# Replacements in an antibody Fv against a PqqD family protein

The starting design is an antibody Fv that lies along a strand and against a helix of its target, a PqqD family protein from Gammaproteobacteria.

Starting design: VH: QVQLVESGGGLVKPGGSLRLSCVSSGFDFDKSSMSWVRQAPGGGLEWVANIDNKGAIKYYVDSVKGRFTSSRDNTKNSLFLQLNSLRAEDTGIYYCTRNDDFILNWGQGTLVTVSS VL: DVVLTQSPLSLPVILGQPASISCRSSQSWLEDGSENDMNWFQQRPGQSPRRLIYKVTKKDSGVPERFSGSGSGTDFTLEISRVEAEDVGIYYCMQSYYRQPTFGQGTKVEIK

Target: MTYINQKRKEVRTIQIEQELMLHDPAVHKVYVLNPTAVCVWDLCDGKHTIEQMVAAVSTQFDNTAQADISEDVQQTLDWFSEYGLLEKKGS

Here is the predicted structure of the unmutated complex.
């Protein structure tokens, strides 16, 4: 499957303290994101590059080891794609 | 070799709570996604929860939404499942599973019985 | 949601004879080859499940040659060419959709 880094508009969100709950009503599934994954998710608007996402996470969590942030962002995006939470490329 | 040892099951009344634990060895726990799979008395299997290696994204099946919470402690190679507001249909054997290649390794299971 | 229907649900067998278990999926993933993710698990009495077959036809490590998987579209089969006493137990097919596994209801294999 091919995805772009843009939230599917059908996915609903509920903020619960420090976590975000995603509800995908098309498949009746629930996902809970930690703060780092929320930061990445908020930037999935089809307009941010992965480098911009890494920069945002680095700034928000500046006490975290830099070498791991790029890998974490990419892995988070990979999971969003694998769970079908991102828009498919229309091409 | 790979070992996954569950504990914390028991008999509880409807509405009660239990906390399941799974201690692992023989693989890089902090690089593995982990899951909970339950087996009903009739044999049916259901994948109820998953947590990635960093705990960034947790998955739950709708039937346990808001009632079950998975967590992990990578320093202790431990996986947890908090079971709240238990119902009779939650009765079953709960397996801790390593999920690197979809349900690769299974523990021995711990029995949860929800009965009046 | 994908429903996997196994048949038969109970399979009495004779030692040394072949056995066959069917798994039918309510959906097909043919357009991108997603049926390649069909798996088979064996659960011996008193044990946890063990993977036998993945990606429809591939044997997991240590699985005897008498086990084979096949199928495409919505129809998948596990075959045991010559049943041995250690093959008694419950067999499950399993697939994933968006990394969310679903299981067949199981087939109990027992010696006549």
């Amino acid at each position: 499957m091919t995805y772009i880094n843009q939230k599917r508009k059908e996915v609903r969100t509920i903020q619960i303290e420090q976590e975000l709950m995603l509800h995908d009503p098309a498949v009746h599934k629930v996902y809970v994101l930690n703060p780092t994954a929320v930061c990445v998710w908020d930037l999935c608007d089809g307009k941010h590059t992965i480098e911009q996402m890494v920069a945002a996470v680095s700034t928000q969590f500046d006490n975290t080891a830099q070498a791991d942030i790029s890998e974490d962002v990419q892995q988070t995006l990979d999971w969003f794609s694998e769970y079908g939470l991102l828009e498919k490329k229309g091409s | 070799q790979v070992q996954l040892v569950e504990s914390g099951g028991g008999l509880v009344k409807p509405g009660g709570s239990l906390r399941l634990s799974c201690v692992s060895s023989g693989f890089d726990f902090d690089k593995s996604s982990m899951s909970w799979v339950r087996q009903a008395p009739g044999g049916g299997l259901e994948w109820v929860a998953n947590i990635d290696n960093k705990g960034a994204i947790k998955y739950y099946v709708d039937s346990v939404k808001g009632r079950f919470t998975s967590s992990r402690d990578n320093t202790k190679n431990s996986l947890f499942l908090q079971l709240n507001s238990l119902r009779a249909e939650d009765t079953g054997i709960y397996y801790c599973t390593r999920n690197d290649d979809f349900i690769l390794n299974w523990g021995q299971g711990t029995l949860v019985t929800v009965s009046s | 949601d994908v429903v996997l229907t196994q048949s038969p649900l109970s399979l009495p067998v004779i030692l040394g004879q072949p056995a066959s278990i069917s798994c039918r999926s309510s959906q097909s993933w043919l357009e991108d080859g997603s049926e390649n993710d069909m798996n088979w698990f064996q659960q011996r009495p008193g044990q946890s499940p063990r993977r036998l077959i993945y990606k429809v036809t591939k044997k997991d490590s240590g699985v005897p040659e008498r086990f084979s998987g096949s199928g495409s579209g919505t129809d998948f089969t596990l075959e045991i060419s010559r049943v041995e006493a250690e093959d008694v137990g419950i067999y499950y097919c399993m697939q994933s959709y968006y990394r969310q596994p679903t299981f067949g209801q199981g087939t109990k294999v027992e010696i006549k």

All structures and binding effects here, however plausible, are computed rather than measured. H: and L: mark heavy- and light-chain residues, and target residues carry no prefix. Numbering is sequential along each chain.

CDR-H2 and the framework after it pair with the target backbone, hydrogen bonding H:A56 to N34, H:K58 to V32 and H:Y60 to V30. H:I57 sits in a hydrophobic cluster of Y31, L33, W79, F80 and Y83. CDR-L3 meets K29, Y31 and the end of the helix around E82.

## Step 1. L:K58N

L:K58N: predicted binding holds steady versus the incumbent, the best design so far. Neither lysine nor asparagine at this CDR-L2 position makes lasting contact with the target, which probably explains why the charge is dispensable. Elsewhere, L:Y98 loses contact with Y83. The starting design stays.

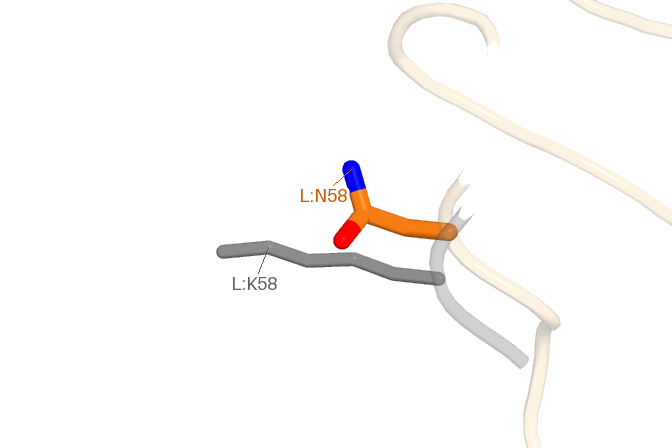
L:K58N, with the old side chain in gray and the new in orange; target residues, blue in other close-ups, are too distant to be drawn. Only one of the repeated predictions is pictured each time, with dashes for its possible hydrogen bonds; some don't hold up in repeat predictions, and the text doesn't count them.

## Step 2. H:D52A

Once H:D52A is in the sequence, affinity is expected to be lower. The CDR-H2 aspartate rests against W79, whereas the alanine variant cannot be placed reliably on the target. The shorter side chain may give up that contact or polar support for the loop. It is not kept.

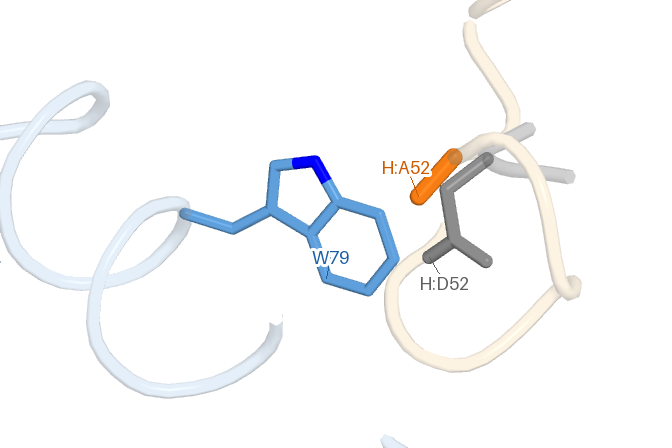
H:D52A beside target W79.

## Step 3. H:K58R

Put simply, H:K58R makes the modelled binder stick more tightly. Lysine at this CDR-H2 position offers only a backbone hydrogen bond to V32. Arginine preserves it, lies against V32 and adds a salt bridge to E19, presumably because its longer side chain and broad guanidinium group reach the carboxylate more easily. This variant becomes the incumbent.

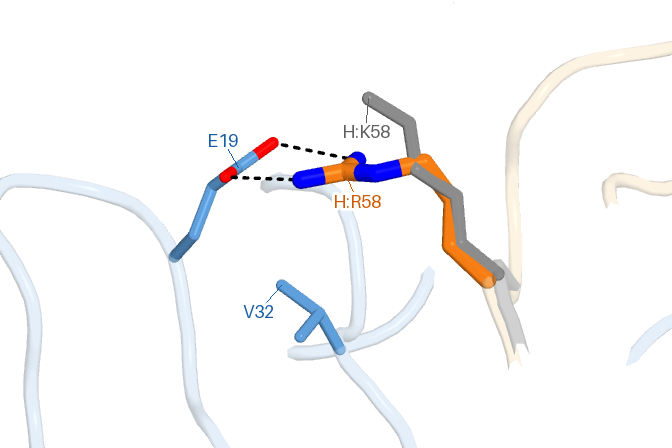
H:K58R with target E19 and V32.

## Step 4. L:Q100N

L:Q100N: computed binding improves over the incumbent. The CDR-L3 glutamine contacts K29 and hydrogen bonds to Y31. Asparagine, one methylene shorter, hydrogen bonds to K29 instead and fits against both V27 and K29, while H:Y60 gains packing with V30. The shorter amide appears to suit this stretch of the target better, and it is carried forward.

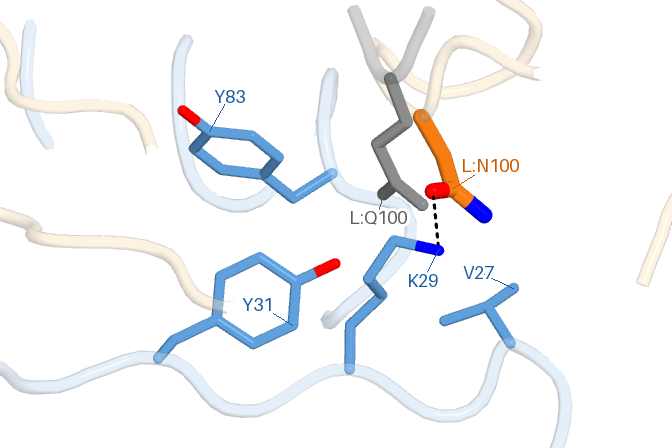
L:Q100N among target V27, K29, Y31 and Y83.

## Step 5. H:S33D/H:G55S

With H:S33D/H:G55S in the sequence, predicted affinity is higher. In CDR-H1, H:S33 has no stable contact and the aspartate only grazes W79. In CDR-H2, glycine and serine alike just brush N34. These marginal contacts do not explain the gain, and neither replacement can be credited alone. Both enter the incumbent.

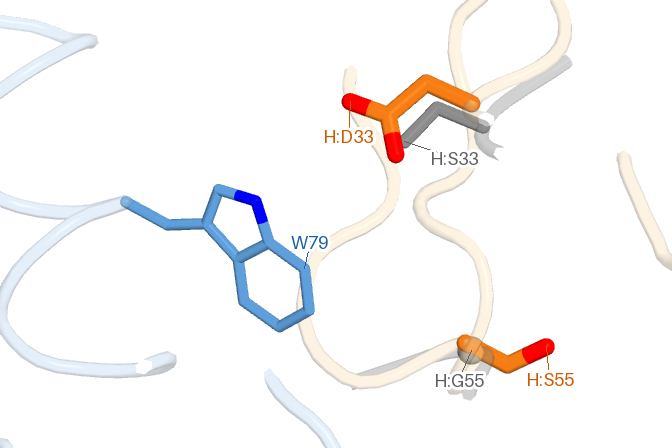
H:S33D/H:G55S with target W79.

## Step 6. L:R99G

In short, L:R99G is predicted to loosen the binder's hold. The CDR-L3 arginine lies against E82 and Y83 and forms a salt bridge with E82. Glycine retains only a glancing contact with E82 and may also make the loop more flexible. A new contact between H:K65 and M21 apparently fails to compensate, and the arginine stays.

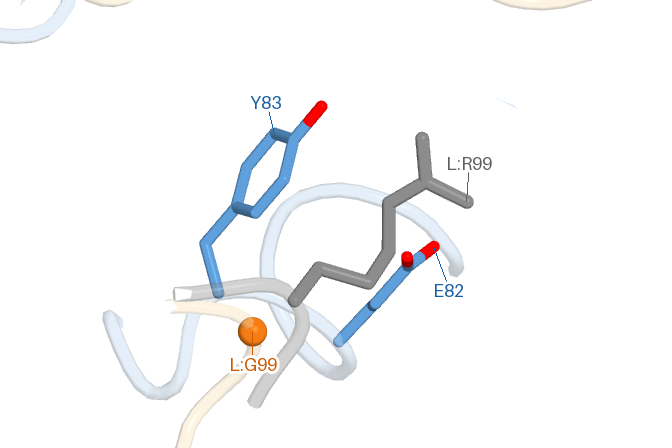
L:R99G beside target E82 and Y83.

## Step 7. H:D52W/L:Y98V

H:D52W/L:Y98V: predicted binding deteriorates sharply versus the incumbent. Beforehand, H:D52 contacts W79, while L:Y98 in CDR-L3 leans on Y83 and hydrogen bonds to K88. The variant has no dependable bound arrangement. Tryptophan could crowd W79, and valine lacks the tyrosine hydroxyl, but the two effects cannot be separated. Both replacements are dropped.

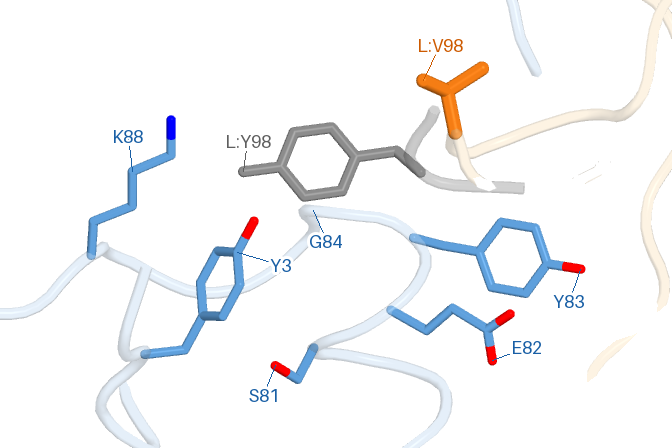
L:Y98V with target Y3, E82, Y83, G84 and K88.

## Step 8. H:R58K

Once H:R58K restores the original lysine, expected affinity is lower. The backbone bond to V32 survives, but the E19 salt bridge and the packing against V32 disappear. This mirrors step 3 in a newer background and supports the inference that those contacts give arginine its advantage. The incumbent keeps H:R58.

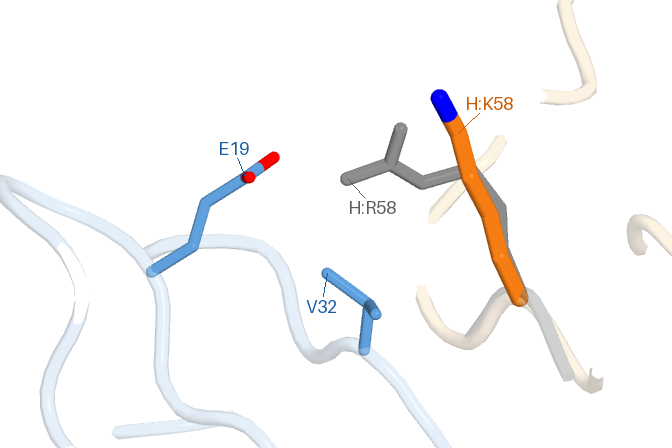
H:R58K with target E19 and V32.

## Step 9. H:K54R/L:Y98S

Put simply, H:K54R/L:Y98S leaves the modelled binder sticking about as before. In CDR-H2, arginine keeps the lysine's contact and salt bridge with D72, reaches W79, and hydrogen bonds to T76 and the D72 backbone. Serine at L:98 gives up the K88 hydrogen bond and only skims E82 and Y83. Elsewhere, H:S55 gains a backbone hydrogen bond to N34, and H:D62 loses its bond to target H23. Gains and losses may cancel, or each may matter little. Neither replacement is adopted.

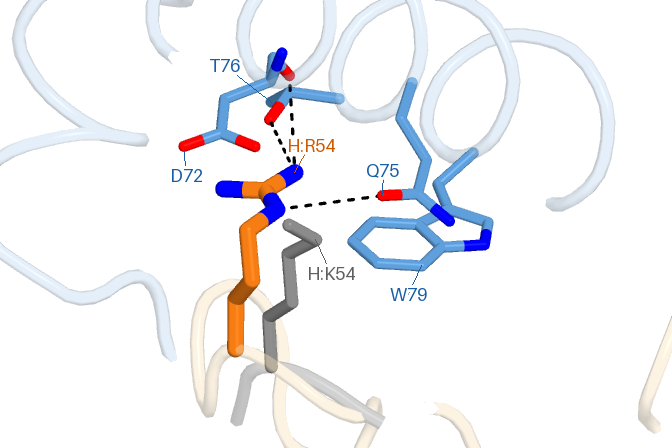
H:K54R with target D72, Q75, T76 and W79.

## Step 10. H:I57V

H:I57V: computed binding weakens relative to the incumbent. Valine at this CDR-H2 position still meets Y31, L33, W79, F80 and Y83, but with one carbon fewer it probably fills the cluster less snugly. H:Y60 also loses its packing with V30. Isoleucine is retained.

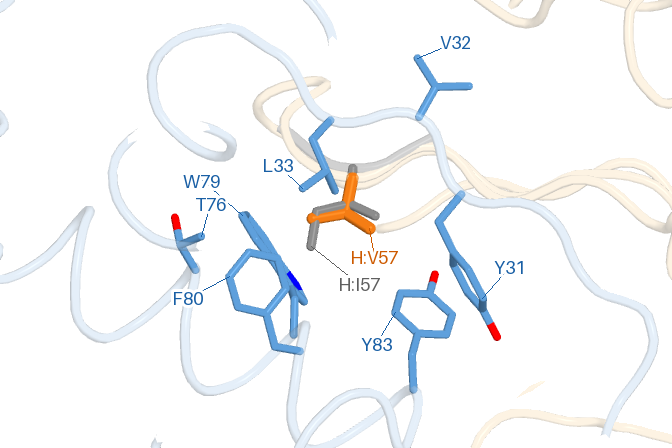
H:I57V amid target Y31, L33, W79, F80 and Y83.

## Step 11. H:Y59P

With H:Y59P in place, affinity is predicted to be higher. The CDR-H2 tyrosine contacts K29 and Y31, whereas proline nestles against Y31 and Y83. Around it, H:W47 now meets K29, H:K65 meets M21, and L:R99 gains a backbone hydrogen bond to K29. The compact ring may let the surfaces settle closer while stiffening the backbone between H:R58 and H:Y60, both of which pair with the target strand. The variant becomes the incumbent.

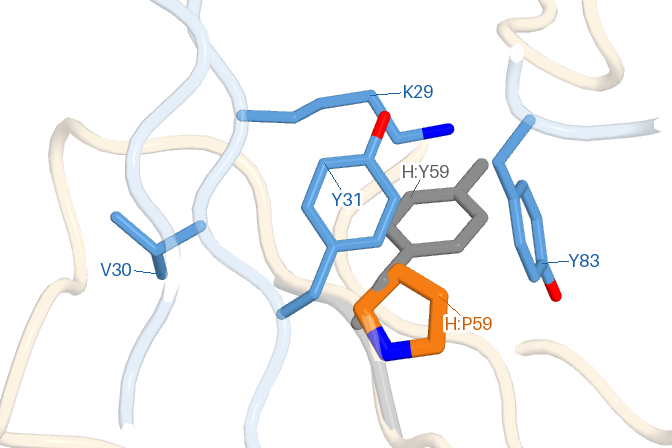
H:Y59P with target K29, V30, Y31 and Y83.

## Step 12. L:Y98K

In short, L:Y98K leaves the predicted grip about the same. The CDR-L3 tyrosine hydrogen bonds to Y3 and K88 and rests on Y83 and G84. Lysine makes only faint contact with Y3, E82, Y83 and G84, and the L:R99 backbone bond to K29 is lost. The contacts do not explain why these losses cost so little. Tyrosine stays.

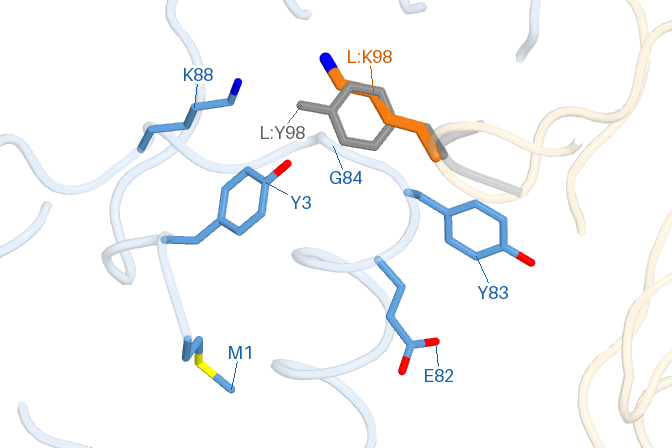
L:Y98K with target Y3, E82, Y83, G84 and K88.

## Step 13. L:D32F

L:D32F: modelled binding deteriorates greatly versus the incumbent. The CDR-L1 aspartate forms a salt bridge with K88, and with phenylalanine no trustworthy complex emerges. Exchanging the lysine's charge partner for a bulky nonpolar ring is a likely cause. The replacement is discarded.

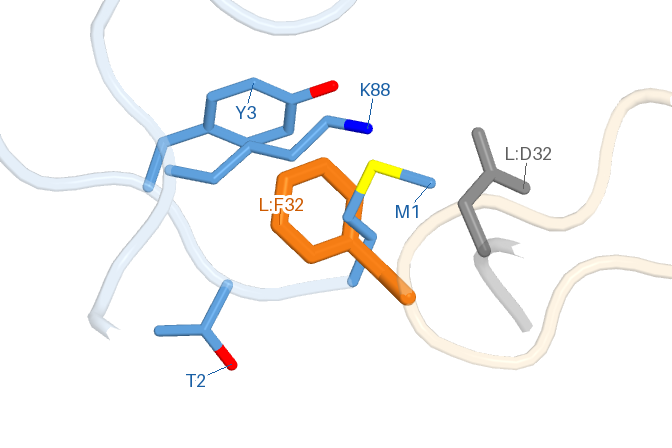
L:D32F laid onto the earlier design's pose, with target M1, T2, Y3 and K88.

## Step 14. H:I57W

Once H:I57W is in the sequence, expected affinity is far lower. Isoleucine fits among Y31, L33, W79, F80 and Y83, but the tryptophan variant cannot be positioned with confidence. The indole is probably too large, which together with step 10 suggests a narrow tolerance for size. The incumbent stands.

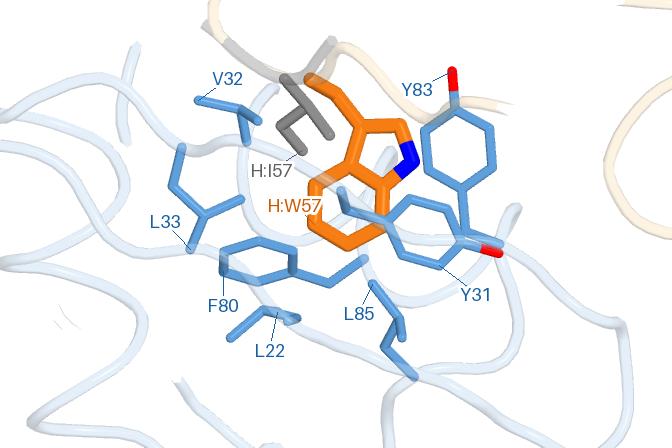
H:I57W superimposed on the earlier design's pose, with target L22, Y31, L33, F80, Y83 and L85.

## Step 15. H:R58M

Put simply, H:R58M is predicted to make the binder stick much less tightly. Arginine engages E19 and V32, whereas the methionine variant's placement is uncertain. Methionine is long but uncharged, so positive charge seems to matter here, with arginine presenting it better than lysine. The missing salt bridge alone cannot explain so large a loss, since lysine lacks it too. Arginine remains.

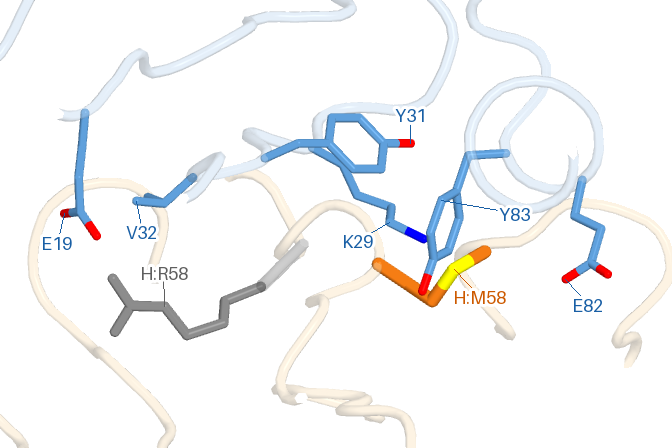
H:R58M overlaid on the earlier design's pose, with target E19, K29, Y31 and V32.

## The final design and what the target favors

The best design carries H:S33D/H:G55S/H:K58R/H:Y59P/L:Q100N. Its interface is modelled with confidence, and it is predicted to bind far better than the start.

Final design: VH: QVQLVESGGGLVKPGGSLRLSCVSSGFDFDKSDMSWVRQAPGGGLEWVANIDNKSAIRPYVDSVKGRFTSSRDNTKNSLFLQLNSLRAEDTGIYYCTRNDDFILNWGQGTLVTVSS VL: DVVLTQSPLSLPVILGQPASISCRSSQSWLEDGSENDMNWFQQRPGQSPRRLIYKVTKKDSGVPERFSGSGSGTDFTLEISRVEAEDVGIYYCMQSYYRNPTFGQGTKVEIK

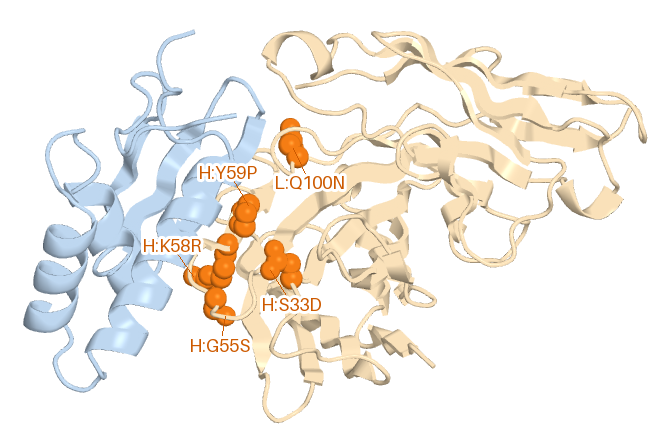
The final complex, with the target in pale blue, the binder in pale orange and side chains that differ from the start as orange spheres.

The predictions favor an interface carried by H:56 to H:60, with backbone pairing to V30, V32 and N34. Within that segment, they prefer isoleucine at H:57 for the hydrophobic cluster, arginine at H:58 for E19, and a compact proline at H:59 against Y31 and Y83. Around it, they favor aspartate at H:52 beside W79, a short amide at L:100 against K29, arginine at L:99 along E82 and Y83, and an acidic L:32 opposite K88. H:D33 and H:S55 are supported only as a pair, and L:98 accepts lysine as well as tyrosine.

The predictions argue against shrinking or greatly enlarging H:I57, exchanging H:R58 for lysine or methionine, truncating H:D52 or L:R99, and putting a nonpolar ring in place of L:D32.